The starting design was a 118-residue nanobody (VHH) that lay across the β-strands of its target, a DUF2442 domain-containing protein from the Bacteroidota/Chlorobiota group. All structures and effects described here came from computational prediction, and none was measured.

Target sequence: MEKIIEVKYIENYCLQIKFADGFFGIIDIKPYIGGGISDELNNTEYFKQVSINEFNGIMWPNGYDFCPNYLWELMQENST

Starting nanobody: EVQLVESGGGLVQPGRSLTLSCAASGFTVSNYNMGWYRQAPGKQRELVAAILPHLTVYADSVKGRFTISRDNAKNSIYLQMNSLRPEDTALYYCARLNGRYDEDEEVWGQGTQVTVSS

Numbering is sequential along each chain and follows no antibody scheme. The binder's Tyr37, Leu97 and Trp108 covered target Phe24, while its Leu47, Leu52 and Leu97 gathered around target Ile26. Binder Asn33 and Asn98 hydrogen-bonded to the target backbone, and Tyr37 to target Gln16. On one flank, binder Val57 rested on target Ile10, Glu11 and Cys14, with that glutamate also held by the binder's Tyr58 backbone and Lys63. In CDR3, binder Asp102 lay near the like-charged target Asp21. Each mutant was built on the template, meaning the best design so far.

The first mutant, p.Asn33Gln, lengthened the CDR1 amide that hydrogen-bonded to the backbone of target Ile26. It ranked better than the starting design and became the template. Gln33 kept the bond and also packed against Ile26, although binder Leu47 and Asn98 lost their contacts with that residue. The extra methylene may have helped the amide fit in this setting.

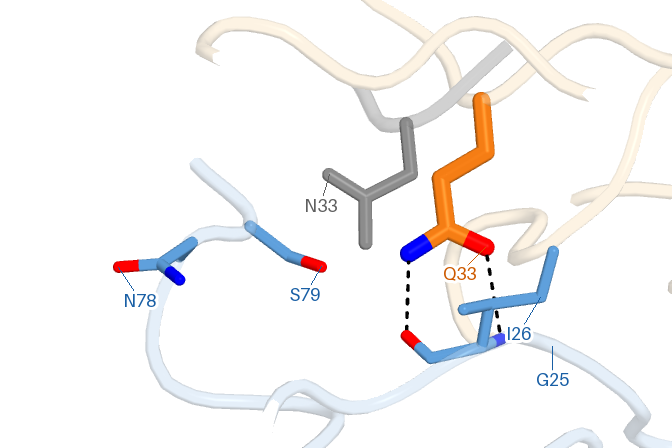
The p.Asn33Gln site beside target Gly25, Ile26 and Asn78, with the old side chain gray, the new one orange and target residues blue. Dashes in these pictures mark polar contacts in a single prediction; the text goes by what most predictions agree on, which may be fewer bonds.

Next door, p.Tyr32Gln replaced a CDR1 ring that had no consistent contact with the target. The mutant scored level with the template, which was retained. Gln32 only grazed target Ser79, and binder Tyr101 picked up a contact with target Phe24. Position 32 seemed too peripheral for this exchange to matter.

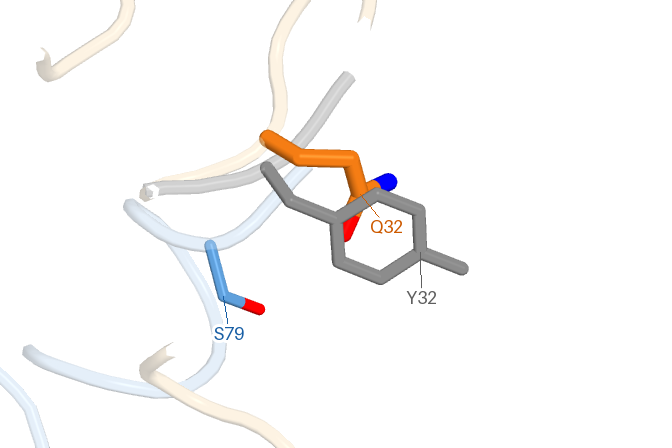
The p.Tyr32Gln substitution with target Ser79.

In p.Gln33Met + p.Leu97Trp + p.Glu105Tyr, the outgoing glutamine had bonded to target Ile26, the leucine had covered target Phe24 and Ile26, and the glutamate had leaned on target Gly22. The modelled interface deteriorated sharply. The binder could not be placed reliably, so no new contacts could be read. Tryptophan may have been too bulky for the central position 97, but its effect was not isolated.

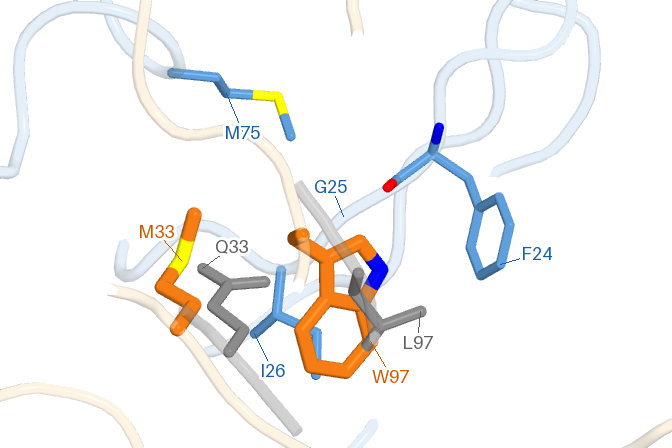
The p.Leu97Trp and p.Gln33Met sites with target Phe24, Gly25, Ile26 and Met75.

The mutant p.Leu52Phe + p.Leu97Met + p.Arg100His exchanged two leucines lying against target Ile26 and an arginine hydrogen-bonded to target Thr80. It scored below the template. Phe52 and Met97 preserved the leucines' contacts, and Met97 also reached target Gly25, while His100 merely brushed target Asp21, Gly22 and Phe23. Either the lost hydrogen bond or a poorer hydrophobic fit could have been responsible.

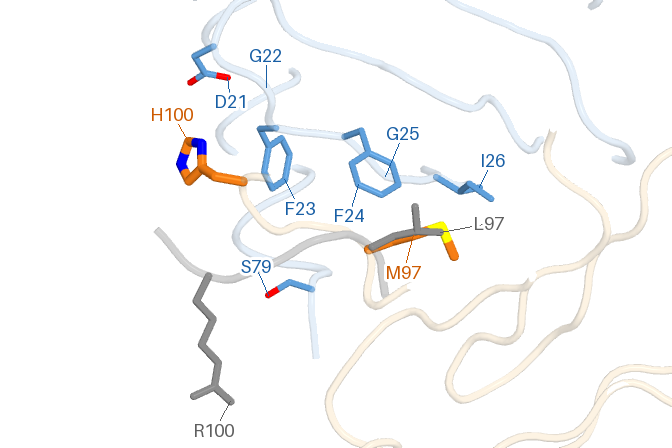
The p.Leu97Met and p.Arg100His sites along target Asp21 to Ile26.

Within CDR3, p.Gly99Ala + p.Tyr101Glu + p.Glu105Lys altered a glycine that skimmed target Phe23, a tyrosine without a stable partner and the glutamate on target Gly22. This mutant ranked far better and took over as the template. Ala99 and Glu101 made only faint contacts, whereas Lys105 lay against target Gly22 and Phe23. Binder Glu106 also settled against Gly22, and binder Asn98 gained hydrogen bonding to the backbone of target Met75. A positive charge plausibly eased repulsion between this very acidic loop and target Asp21, and alanine may have stiffened the loop, but the gain belonged to the three substitutions together.

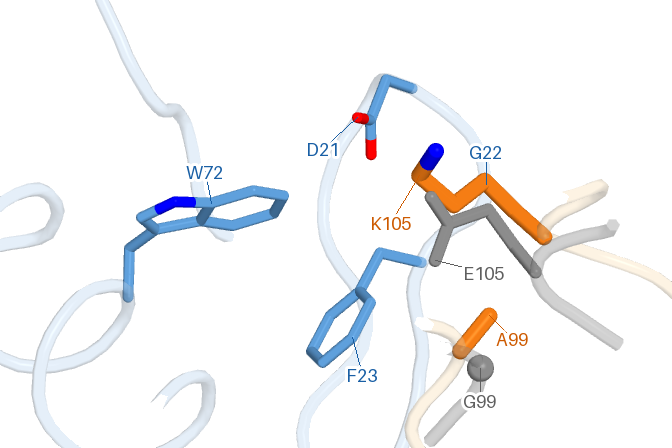
The p.Glu105Lys and p.Gly99Ala sites with target Asp21, Gly22, Phe23 and Trp72.

With p.Lys105Ile, the lysine on target Gly22 and Phe23 gave way to a branched, uncharged side chain. The substitution was predicted to weaken binding greatly. Ile105 touched the same residues, but binder Glu106 lost a salt bridge to target Lys18 and moved against target Phe24. Packing at 105 thus appeared insufficient, and lysine's charge or flexible reach probably mattered.

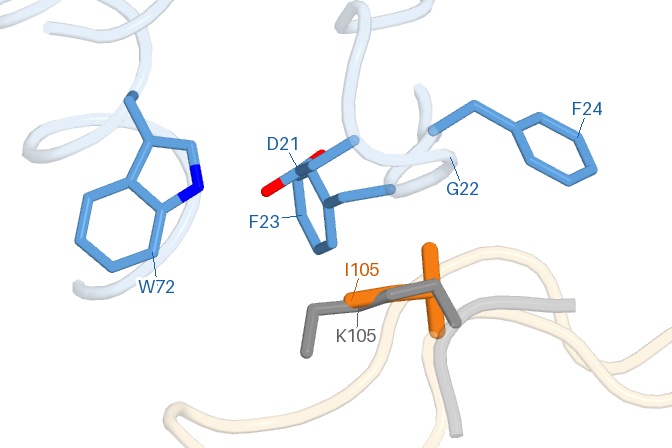
The p.Lys105Ile substitution beside target Asp21 to Phe24 and Trp72.

The substitution p.Gln33Tyr put a ring in place of the amide bonded to the backbone of target Ile26. The ranking hardly moved, and Gln33 stayed. Tyr33 packed against target Ile26 and Asn78 and hydrogen-bonded to the latter, while binder Asn98 took up a bond to the Ile26 backbone, perhaps in compensation. The bridge from binder Glu106 to target Lys18 disappeared here too, so its loss alone was unlikely to explain the isoleucine result.

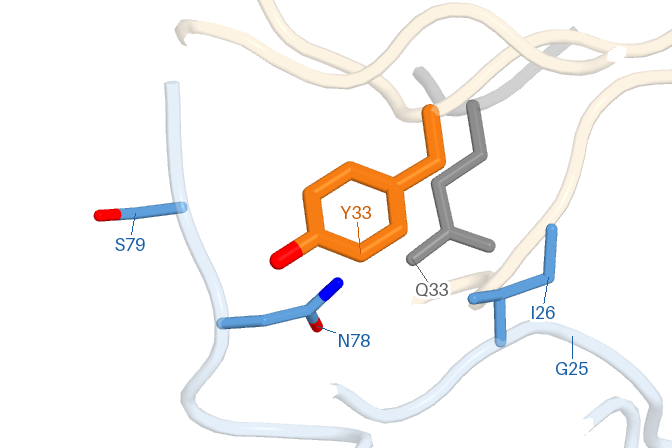
The p.Gln33Tyr substitution with target Gly25, Ile26, Asn78 and Ser79.

In p.Gln33Asn + p.Asn98Gly + p.Arg100Tyr, the glutamine on target Ile26 changed along with an arginine that now only grazed target Gln76 and Ser79. Asn98 had packed against target Phe23, paired backbones with target Phe24 and bonded to the main chain of target Met75. The mutant scored far below the template. No dependable binding pose emerged. Glycine at 98 may have removed an anchor and loosened CDR3.

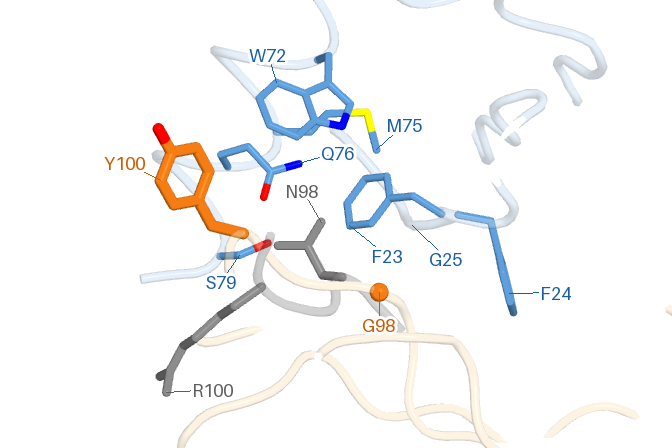
The p.Asn98Gly and p.Arg100Tyr sites with target Phe23, Phe24, Met75 and Gln76.

On its own, p.Gln33Asn shortened the side chain that packed and hydrogen-bonded at target Ile26. The modelled interface was about as good as before, and the template stood. Asn33 made only glancing contact with target Ile26 and Asn78, but binder Asn98 again bonded to the Ile26 backbone. Glutamine's earlier advantage therefore seemed to depend on the surrounding CDR3, and the preceding mutant's decline probably involved position 98 or 100.

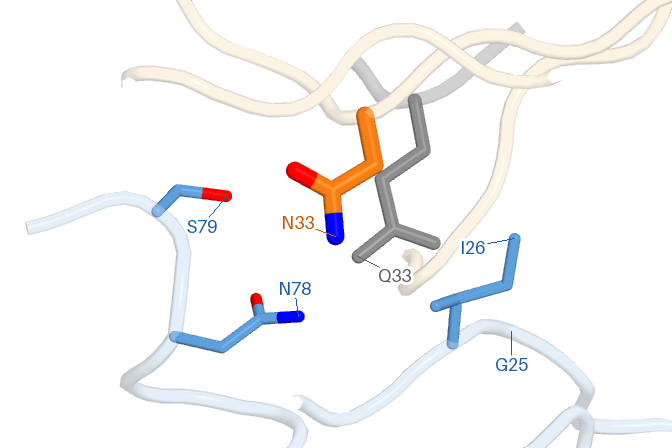
The p.Gln33Asn substitution near target Gly25, Ile26, Asn78 and Ser79.

The combination p.Arg96Asn + p.Asn98Ile + p.Lys105Leu replaced an arginine lightly touching target Phe24, the asparagine linking target Phe24 and Met75, and the lysine on target Gly22 and Phe23. It ranked far worse. Ile98 rested against target Gly25 and Met75 without the former hydrogen bonds, Asn96 and Leu105 found no lasting partners, and binder Glu106 left target Lys18 and Gly22. Losing both the amide and the positive charges likely disturbed the loop's seating.

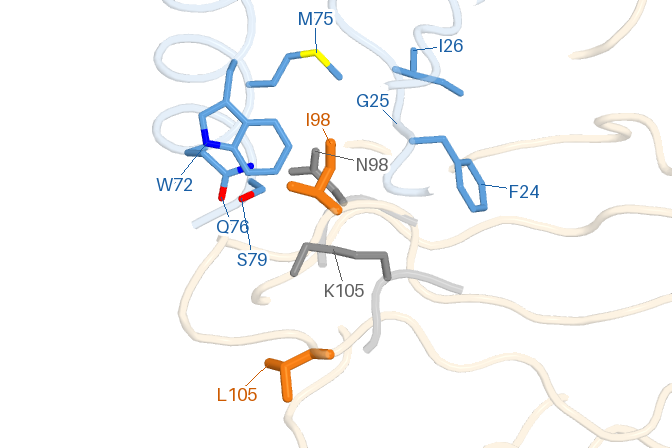
The p.Asn98Ile and p.Lys105Leu sites with target Phe24, Gly25, Trp72 and Met75.

For p.Asn31Thr + p.Gln33Tyr + p.Lys105Tyr, the departing residues were an unengaged asparagine, the glutamine on target Ile26 and the lysine on target Gly22 and Phe23. The modelled interface deteriorated. Thr31 brushed target Ser79, Tyr33 met target Ile26 and Asn78, and Tyr105 spread over target Asp21, Gly22, Phe23 and Trp72. Since Tyr33 alone had been neutral, the likeliest reading was that broader packing at 105 did not make up for lysine.

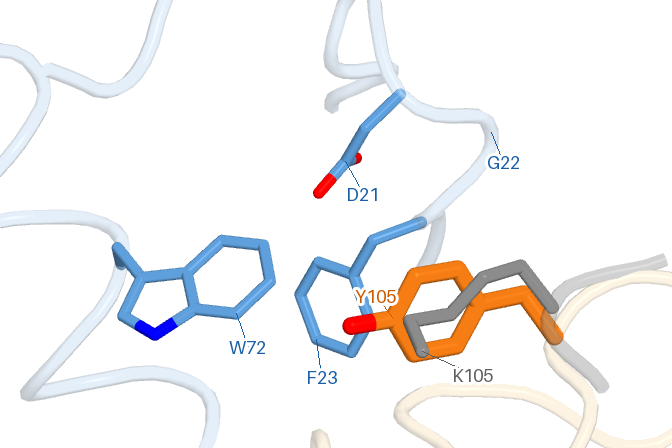
The p.Lys105Tyr substitution with target Asp21, Gly22, Phe23 and Trp72.

The single substitution p.Arg100Leu removed a charge that hovered by target Gln76 and Ser79. Predicted binding was essentially unchanged, and the template kept its arginine. Leu100 skimmed the same helical residues. Positive charge apparently mattered less here than at 105, arguing against a simple effect of net charge.

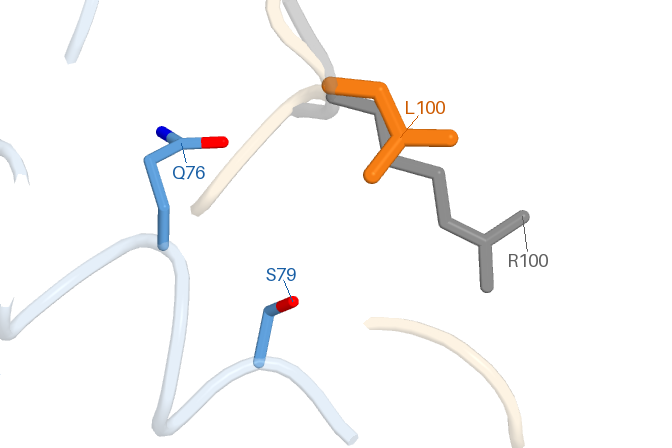
The p.Arg100Leu substitution beside target Gln76 and Ser79.

The mutant p.Ala99Val + p.Arg100Tyr + p.Lys105Asp changed two residues in faint contact with target Gln76 and reversed the charge lying on target Gly22 and Phe23. A large weakening of binding was predicted. Val99 paired backbones with target Phe24, and Tyr100 covered target Asp21, Phe23 and Trp72, but Asp105 disengaged and binder Glu106 lost target Lys18 and Gly22. Repulsion from Asp21 may have pushed that end of the loop away.

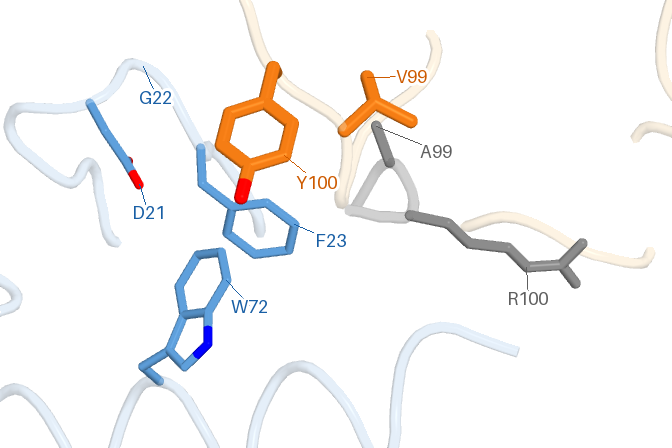
The p.Arg100Tyr and p.Ala99Val sites near target Asp21, Phe23 and Trp72, with the old binder overlaid on the new pose.

In p.Gln33Asn + p.Glu101Tyr + p.Lys105Asp, the glutamine had held target Ile26, the glutamate had grazed target Gln76, and the lysine had rested on target Gly22 and Phe23. This mutant scored below the template. Asn33 made only light contact, neither Tyr101 nor Asp105 engaged steadily, and binder Glu106 again came away. New packing by binder Tyr32 on target Ser79 and binder Ala95 on target Phe24 did not compensate. An acid at 105 was again a plausible, though not isolated, cause.

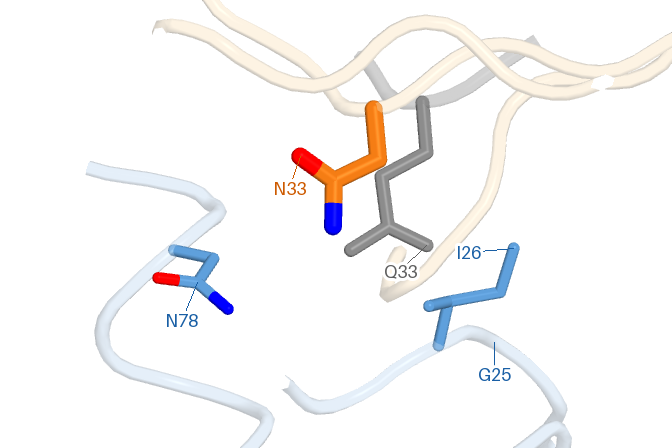
The p.Gln33Asn site with target Gly25, Ile26 and Asn78.

Reaching into CDR2, p.Tyr58Gly + p.Arg100Leu + p.Lys105Leu replaced the tyrosine whose backbone bonded to target Glu11, the arginine by target Gln76 and Ser79, and the lysine on target Gly22 and Phe23. It ranked worse. Gly58 kept the main-chain bond, although binder Lys63 no longer packed against Glu11. Leu100 remained peripheral, and Leu105 touched target Asp21, Gly22 and Phe23. With Leu100 neutral alone, the cost probably came from losing the lysine, the tyrosine ring or both.

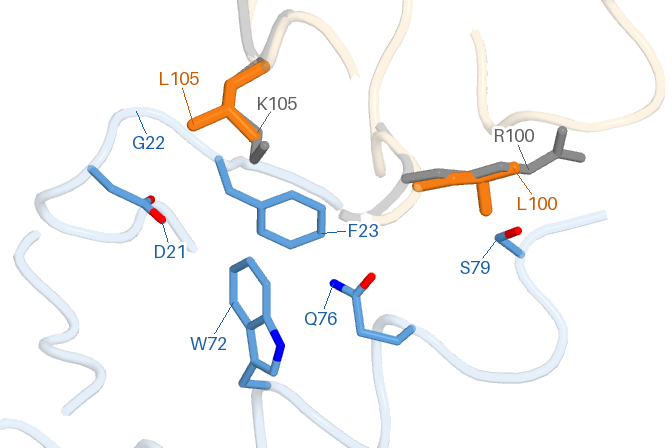
The p.Lys105Leu and p.Arg100Leu sites with target Asp21, Phe23, Gln76 and Ser79.

The set p.Leu52Trp + p.Asn98Met + p.Lys105Met exchanged the leucine on target Ile26, the asparagine bonded to target Phe24 and Met75, and the lysine on target Gly22 and Phe23. The modelled interface deteriorated severely. Trp52 still met Ile26, and Met105 lay along target Asp21 to Phe23. Met98 kept the backbone pairing and packed against target Gly25, Met75 and Ser79, but lost the hydrogen bond to Met75. Methionine apparently supplied surface contact without the polar chemistry these sites favored, though tryptophan's bulk may also have contributed.

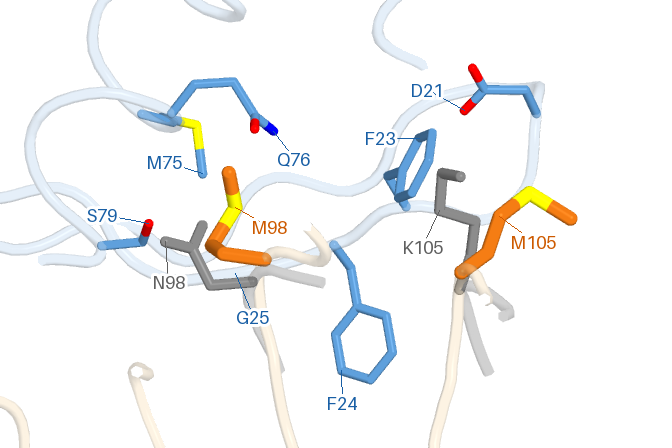
The p.Asn98Met and p.Lys105Met sites with target Asp21, Phe23, Phe24 and Met75.

The substitution p.Val57Lys placed a long, charged side chain where valine had nestled against target Ile10, Glu11 and Cys14. The mutant scored far below the template. Lys57 still touched Glu11 and Cys14, but lost Ile10 and formed no salt bridge with the glutamate. Despite the nearby acid, this spot seemed to suit a compact hydrophobic residue.

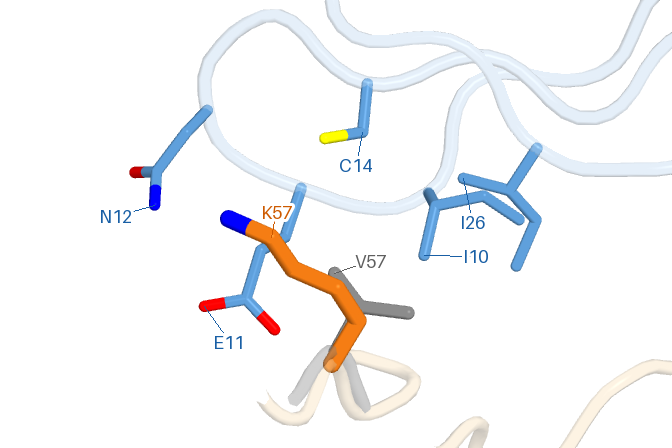
The p.Val57Lys substitution among target Ile10, Glu11, Asn12 and Cys14.

The best design overall was p.Asn33Gln + p.Gly99Ala + p.Tyr101Glu + p.Glu105Lys. It ranked far better than the starting nanobody, and its interface was predicted with confidence.

Final nanobody: EVQLVESGGGLVQPGRSLTLSCAASGFTVSNYQMGWYRQAPGKQRELVAAILPHLTVYADSVKGRFTISRDNAKNSIYLQMNSLRPEDTALYYCARLNAREDEDKEVWGQGTQVTVSS

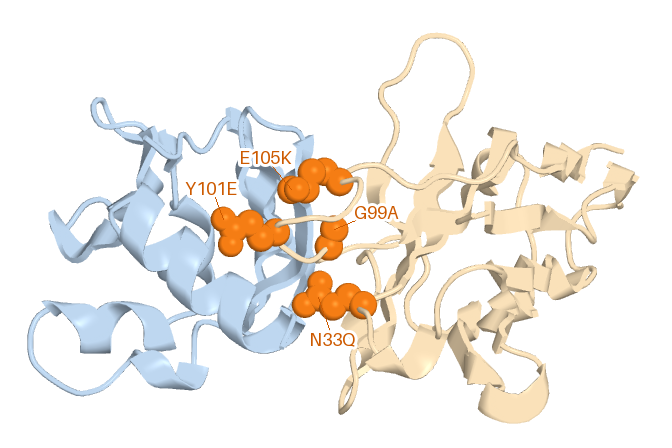
The whole final complex, with the target pale blue, the binder pale orange and the side chains that differ from the start as orange spheres.

Taken together, the predictions favored a hydrophobic cover over the target's strands, edged by polar contacts. Binder Tyr37, Leu97 and Trp108 covered target Phe24, binder Leu52 and Leu97 met target Ile26, and binder Leu47 and Val57 met target Ile10. Of these, only Val57 was changed alone, and the framework contacts, including binder Lys63 with target Glu11, were never varied. In CDR3, the clearest preference was for lysine at 105, beside target Asp21 to Phe23. Asparagine at 98, linking the target's strand and helix, also appeared favored, although it was only replaced in combinations. In the final background, binder position 33 accepted glutamine, asparagine or tyrosine, and position 100 accepted leucine. The predictions argued against lysine at 57, acidic or hydrophobic replacements at 105 and, less certainly, loss of the amide at 98 or large aromatics at 52 and 97. Wider packing did not rescue any mutant that gave up the binder's Lys105 or Asn98.